Designing a minibinder against a YokE-like PH domain

The target is a YokE-like PH domain-containing protein from an Anaerolineae bacterium.

Target sequence: MGEKLSLEKIQRELSQHLEPGETLLVCGYGAIGVKSCYIGLSDRRLLLNERTLRDESKGLEEIPLADIAEAQIKKPRLFPLDMYLAGLLMKQRRLWIRTHSGRRLEITLQKLLPVKGNETVAERIMAELQARVPGLAQSS

Starting binder, 75 residues: MRRARRAFLREFIRFLLNFLDALEEIASGEDEEAARLYELVRRIYLRRARRWGLTREDFERVLREDEDDSLFRRR

The two are predicted to dock like this:
């Protein structure tokens, strides 16, 4: 697997998991805790493809749109201040999601030069969720 | 090693690998601002690592742990 990280690679690999008629709306590269993940939002579900540090797939998880109860975009954590500054410089956003089933996850997304537009992914996911999930609870 | 420091090391290693992936584009695209941004952020990570007393051995341990997911490359 010598293919370089790119938006095109992420889109292609996530698209392999789609069902017939399912459309991938947004994709990017983020982190959930210590895990590197390809992040996708389709018209049916949120796709989370865990990656190794060498960018190899470790598995796929999904969260159906109907199970998403709340979503929020947060800026970088304020402390420690040096890491806050790094997050601002890289336009970091923390996409927080709570499901009706009780799951909570936080996806960290930021500028990543090999992945064009990665710094816009959190906002684009939020916009699609707001348009497609009736009754979505949010703040800020 | 504490969980927070381990998480930081994985994030820092991921950043460095992606920085290396970006070097050809920076060199060929003449994007000096992106290069400065990446270098500034790299220095911030390095300073934090020093403040926490993280060593080359800590880095190497995290890299070895990740390599277990790629058994075909250790031959």
């Amino acid at each position: 697997m010598g293919e370089k990280l790119s938006l095109e690679k992420i889109q292609r690999e996530l698209s392999q998991h789609l069902e017939p008629g399912e459309t991938l709306l947004v994709c990017g590269y983020g982190a959930i805790g210590v895990k590197s993940c390809y992040i996708g939002l389709s018209d049916r579900r949120l796709l989370l493809n865990e990656r190794t540090l060498r960018d190899e797939s470790k598995g796929l998880e999904e969260i159906p749109l109907a199970d998403i109860a709340e979503a929020q975009i947060k800026k970088p954590r304020l402390f420690p201040l040096d890491m806050y500054l790094a997050g601002l410089l890289m336009k970091q956003r923390r996409l927080w999601i709570r499901t009706h089933s009780g799951r909570r996850l936080e996806i960290t997304l930021q500028k990543l030069l090999p992945v064009k537009g990665n710094e816009t992914v959190a906002e684009r996911i939020m916009a699609e969720l707001q348009a497609r999930v009736p009754g979505l609870a949010q703040s800020s | 090693m504490r969980r927070a420091r381990r998480a930081f090391l994985r994030e820092f290693i991921r950043f460095l690998l992606n920085f290396l992936d970006a070097l050809e584009e920076i060199a060929s695209g003449e994007d000096e601002e992106a290069a400065r941004l990446y270098e500034l952020v790299r220095r911030i990570y390095l300073r934090r690592a020093r403040r926490w007393g993280l060593t080359r051995e800590d880095f190497e341990r995290v890299l070895r742990e990740d390599e277990d997911d790629s058994l075909f490359r250790r031959r």

The site combines a largely nonpolar target helix (D82 to M90), strand residues such as Y29, S36 and K58, and loops bearing L53, R54 and K111 to P114. The binder's second helix lies along the target helix, its first reaches the strands and loops, and its third meets target L53 and R54.

None of these binders has been made or tested, and all structures and binding effects are computed. Each variant is compared with the parent, the best design so far, and every change is to the binder.

1. Is combining R14G, E25R and Y45S likely to harm binding? Result: Yes, the predicted harm is large. The variant cannot be placed reliably on the target. In the parent's first helix, R14 rests on target Y29 and hydrogen-bonds to S36, while E25 only grazes target L113 and P114. Y45, in the second helix, lies against target M83. Glycine and serine give up side-chain bulk, and glycine can weaken a helix, but no single change can be blamed.

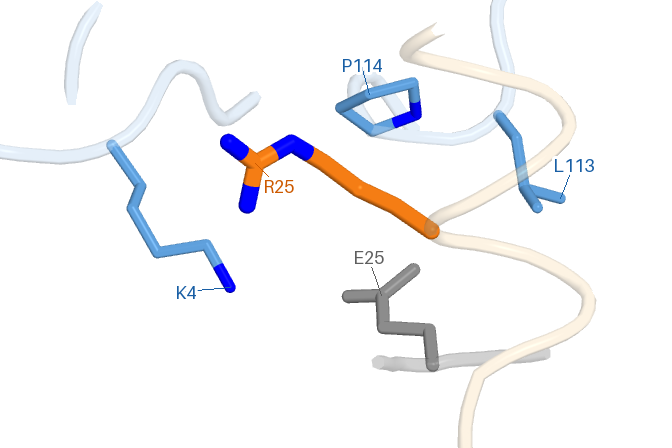
E25R near target K4, L113 and P114, with the variant overlaid on the parent's pose, the old side chain gray, the new one orange and target residues blue. Throughout, dashed lines are the polar contacts of just the one model drawn; only those that persist from model to model count as bonds in the text.

2. True or false: L17Y, L37E and L71V together would favor binding. Result: True, by prediction, and this variant becomes the parent. In the first helix, Y17 keeps leucine's contact with target L53. In the second, position 37 trades packing against target L89, M90 and K111 for a salt bridge to K111, and V41 gains contact with target A86. The tail residue L71 had no lasting contact, whereas V71 meets target K35 and makes a backbone hydrogen bond to E50. The new pairing and tail contacts may both help, but the credit belongs to the set.

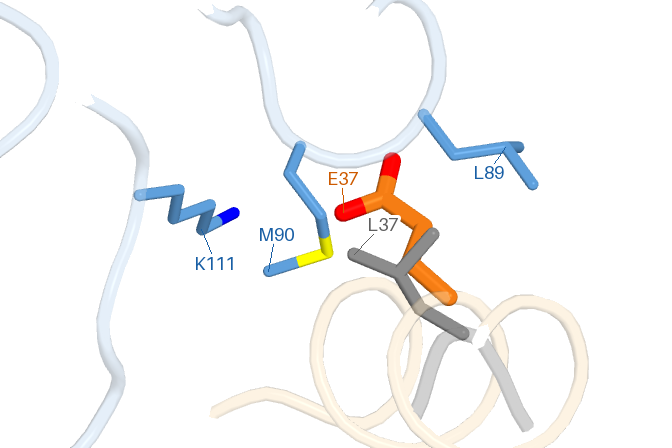
L37E beside target L89, M90 and K111.

3. For binding, is R74K an upgrade or a downgrade? Result: Neither; it is a predicted sideways move, and the parent stays. Near the end of the tail, R74 only brushes target K58, and lysine finds no regular partner. Exchanging positive side chains probably matters little so far out on the rim.

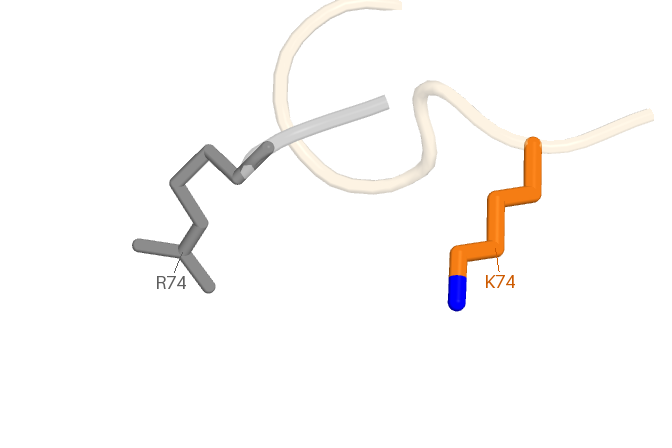
R74K, with the parent overlaid on the new pose and no target residue near enough to draw.

4. With A22V, is binding tightened or loosened? Result: Greatly loosened, by the look of the model. A22, in the first helix, sits against target L113, and valine touches both L113 and P114. However, binder I26 loses L113, and binder D21 loses its hydrogen bond to the backbone of target L5. The branched side chain may be too bulky here, pushing its neighbors off the target.

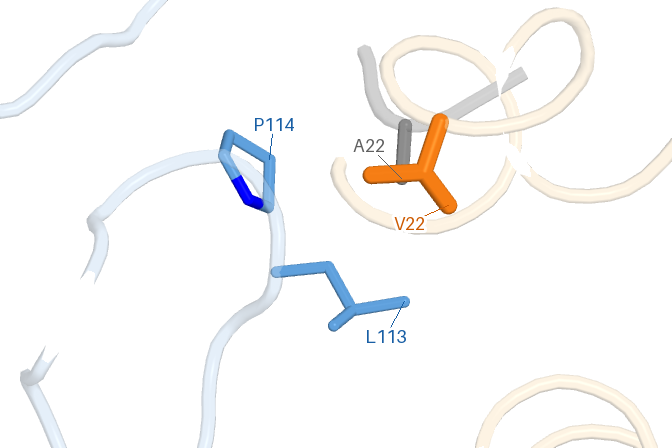
A22V beside target L113 and P114.

5. Say whether V41A, R48N and S70A together hurt or help binding. Result: They are predicted to hurt badly. In the second helix, V41 covers target A86, L89 and M90, but alanine reaches only M90. N48 still touches target M83 but has a hydrogen bond to D82 in place of arginine's salt bridge. In the tail, A70 lacks serine's hydrogen bond to target E50 and just skims T52. Binder I44 also loses target L85, and binder D69 its backbone hydrogen bond to target K58. A new bridge from binder R47 to target D82 apparently cannot offset these combined losses.

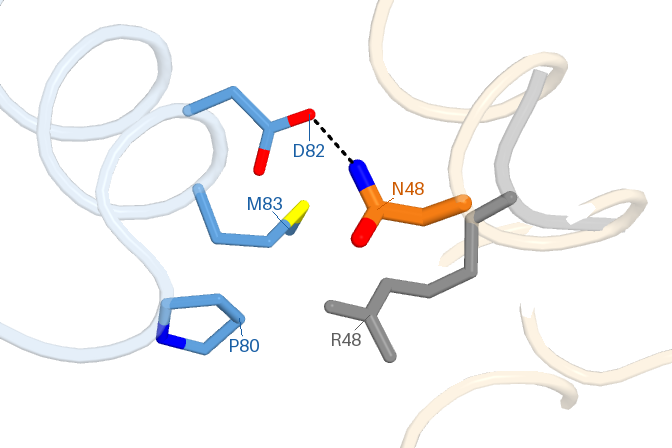
R48N beside target P80, D82 and M83.

6. Is D66K likely to harm binding? Result: Yes, the model finds it harmful. D66, in the third helix, nestles against target T52 and L53 and hydrogen-bonds to the L53 backbone. Lysine holds no consistent contact. Binder E67 takes over that hydrogen bond and touches target T52 and K58, but binder L63 leaves target L53 and binder D69 loses its backbone bond to K58. A short carboxylate can accept a bond from a backbone NH, which lysine's side chain cannot, and this may explain the rearrangement.

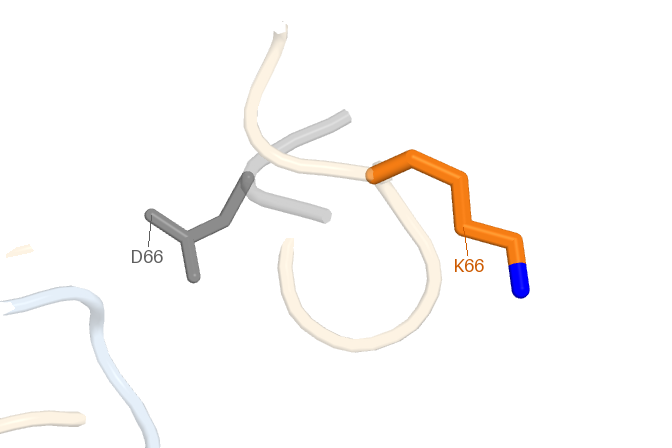
D66K, with the parent overlaid on the new pose and no target residue within drawing range.

7. True or false: E37F, L40A and R48Y together would favor binding. Result: False; they are expected to disfavor it strongly. No dependable bound arrangement emerges. All three lie in the second helix, where the parent's E37 pairs with target K111, L40 rests on target L89, and R48 pairs with target D82 while touching M83. The changes remove those charges and shrink a nonpolar side chain, and this variant cannot separate their effects.

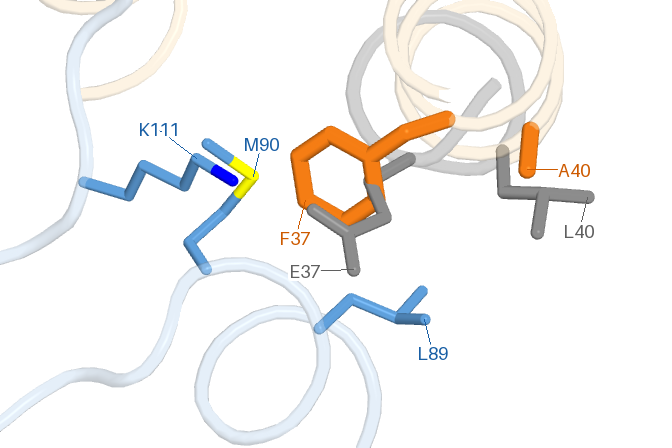
E37F and L40A near target L89, M90 and K111, with the variant overlaid on the parent's pose.

8. Is the variant with I13R, Y17S and E67A an upgrade or a downgrade? Result: A large predicted downgrade. I13 and Y17, a turn apart in the first helix, both press on target L53, which arginine and serine hardly reach. In the third helix, A67 loses glutamate's salt bridge to target R54, and binder D69 again gives up its backbone bond to target K58. Together the changes seem to release both the nonpolar and the charged hold on the target's L53 loop.

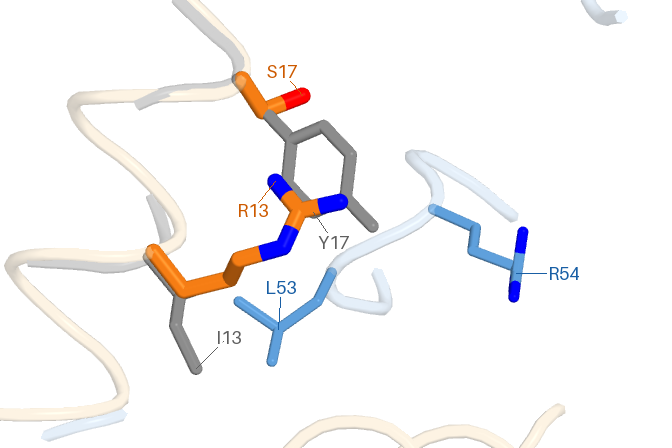
Y17S and I13R beside target L53 and R54.

9. With R48Y alone, is binding tightened or loosened? Result: Sharply loosened, in the prediction. Tyrosine lies against target P80 and D82, but lacks arginine's salt bridge to D82 and its contact with M83. Farther off, binder R14 loses its hydrogen bond to target S36. This second-helix position appears to need a long, positive side chain, which also fits the poor showing of the earlier variants carrying N48 or Y48.

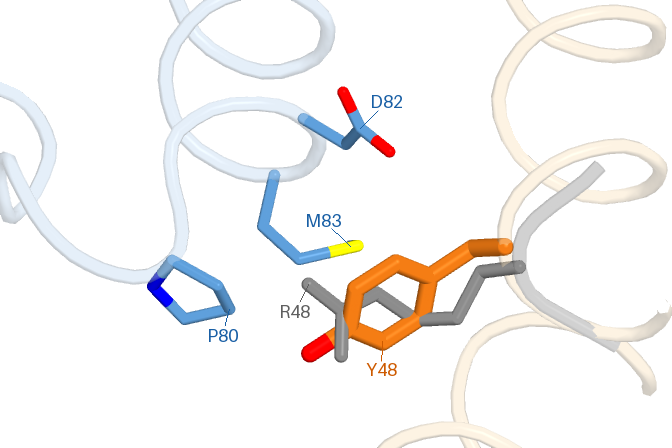
R48Y beside target P80, D82 and M83.

10. Say whether Y17W hurts or helps binding. Result: It hurts, as modelled. Tyrosine packs against target L53, whereas tryptophan contacts target M1 instead. Leucine and tyrosine both reach L53 from this first-helix position, so the larger double ring may simply not fit in the same place.

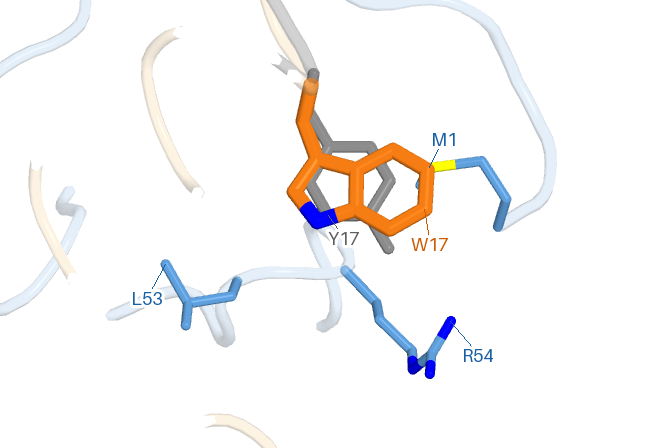
Y17W with target M1, L53 and R54.

11. Is combining R14Y, Y38H and E67M likely to harm binding? Result: Yes, severe harm is predicted. The model gives no trustworthy placement for this variant. In the parent, R14 engages target Y29 and S36, and E67 pairs with target R54. Y38, in the second helix, lies against target M90 and L113 and hydrogen-bonds to the L113 backbone. Histidine is shorter than tyrosine, and the other replacements are uncharged, so all three helices may lose their hold, in unknown proportions.

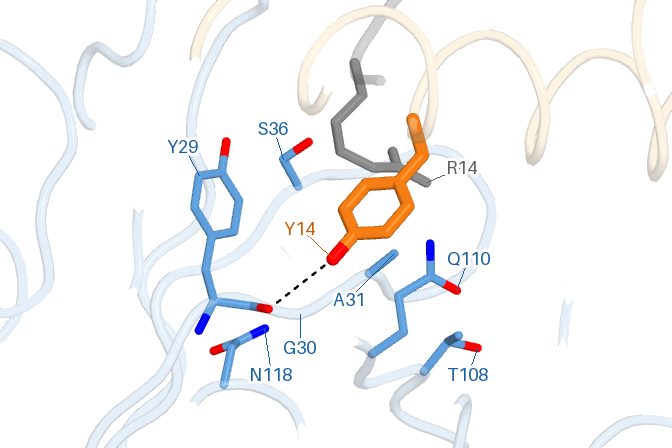
R14Y among target residues including Y29, A31 and S36.

12. True or false: Y17K, I44H and V71R together would favor binding. Result: False; computed binding is much weaker. K17 scarcely meets target L53. In the second helix, I44 spans target D82, L85 and A86, while histidine keeps only A86. R71 loses valine's contacts with target K35 and E50, and binder D69 loses its backbone bond to target K58. Polar side chains probably suit the nonpolar patches poorly, and nearby target lysines may repel the arginine, though the effects are not separable.

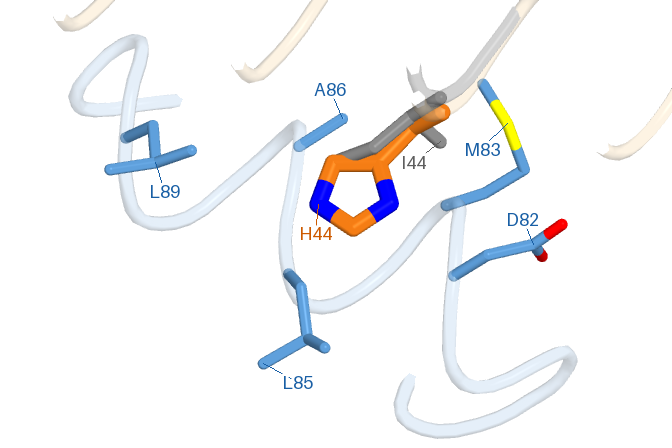
I44H beside target D82, M83, L85, A86 and L89.

13. Is I13L an upgrade or a downgrade for binding? Result: Neither, as computed, so the parent is kept. Leucine covers target L53 as isoleucine does. Binder R10 loses its hydrogen bond to the backbone of target V34, with no evident net cost. Position 13 seems to accept either of these similarly sized nonpolar side chains.

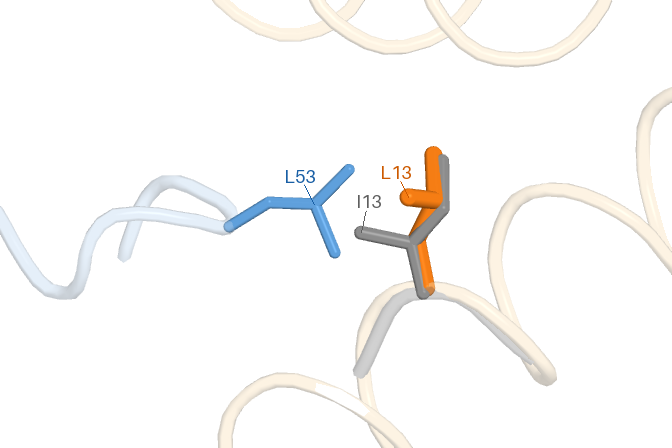
I13L beside target L53.

14. With E37A, is binding tightened or loosened? Result: Tightened, according to the model, and this variant becomes the parent. The salt bridge to target K111 disappears, but A37 packs against target L89, and binder A34 gains contact with K111. A small side chain with good helix propensity may let the second helix sit closer. Exposed salt bridges often contribute little because water competes for the charges, so E37 need not have caused the gain in variant 2.

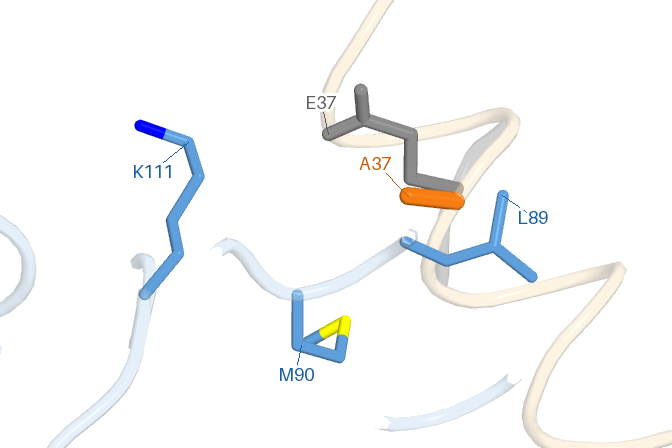
E37A beside target L89, M90 and K111.

15. Say whether D21N hurts or helps binding. Result: It is expected to hurt. In the first helix, D21 touches target K4 and P114 and has a backbone hydrogen bond with K4. Asparagine keeps that bond and the P114 contact but no longer packs against K4, while binder R14 gains packing on target S36. The side chains are nearly the same size, so losing negative charge beside a lysine is a plausible cause.

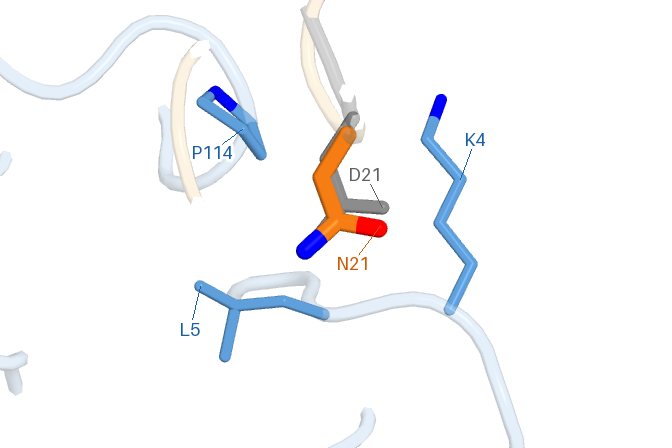
D21N beside target K4, L5 and P114.

16. Is N18H likely to harm binding? Result: No, it is predicted to be neutral, and it is not carried forward. In the first helix, histidine keeps asparagine's contact with target L112 and adds packing and a hydrogen bond with Y29. Binder R14 and E67 also gain backbone-mediated hydrogen bonds to target V34 and K58, respectively. However, binder R10 comes close to the similarly charged target K35. That repulsion may cancel the gains, although the contacts do not settle the matter.

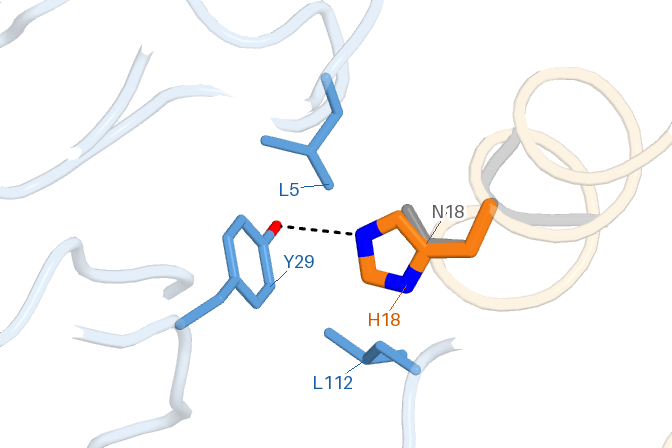
N18H beside target L5, Y29 and L112.

The best design overall is variant 14, which differs from the start by L17Y, L37A and L71V. Its interface is modelled with confidence, and its predicted binding is far better than that of the starting binder.

Final sequence: MRRARRAFLREFIRFLYNFLDALEEIASGEDEEAARAYELVRRIYLRRARRWGLTREDFERVLREDEDDSVFRRR

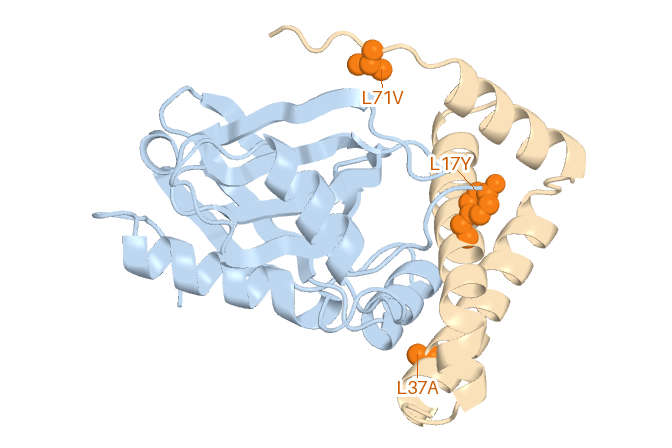
The whole final complex, with the target pale blue, the binder pale orange and the side chains that differ from the start as orange spheres.

Against this target, the predictions favor nonpolar cover for the helix running from M83 to M90, supplied by binder L40, V41, I44 and Y45, with binder Y38 linking target M90 to L113. Target L53 is served by isoleucine or leucine at binder position 13 and by tyrosine at 17, where tryptophan does worse. Alanine is preferred to valine at binder position 22, beside target L113, and to glutamate at 37, beside target L89.

Around these patches, the predictions favor arginine at binder position 48, facing target D82, and aspartate at both 21 and 66, facing target K4 and the L53 backbone. Binder R14, at target Y29 and S36, and binder E67, at target R54, also look worth keeping, although they, like positions 38, 40, 41, 44 and 45, are changed only in combinations. Binder positions 18 and 74 tolerate the replacements tried. The models argue against crowding position 22, shrinking the nonpolar contacts or making them polar, and removing or reversing the charges at 21, 48 and 66.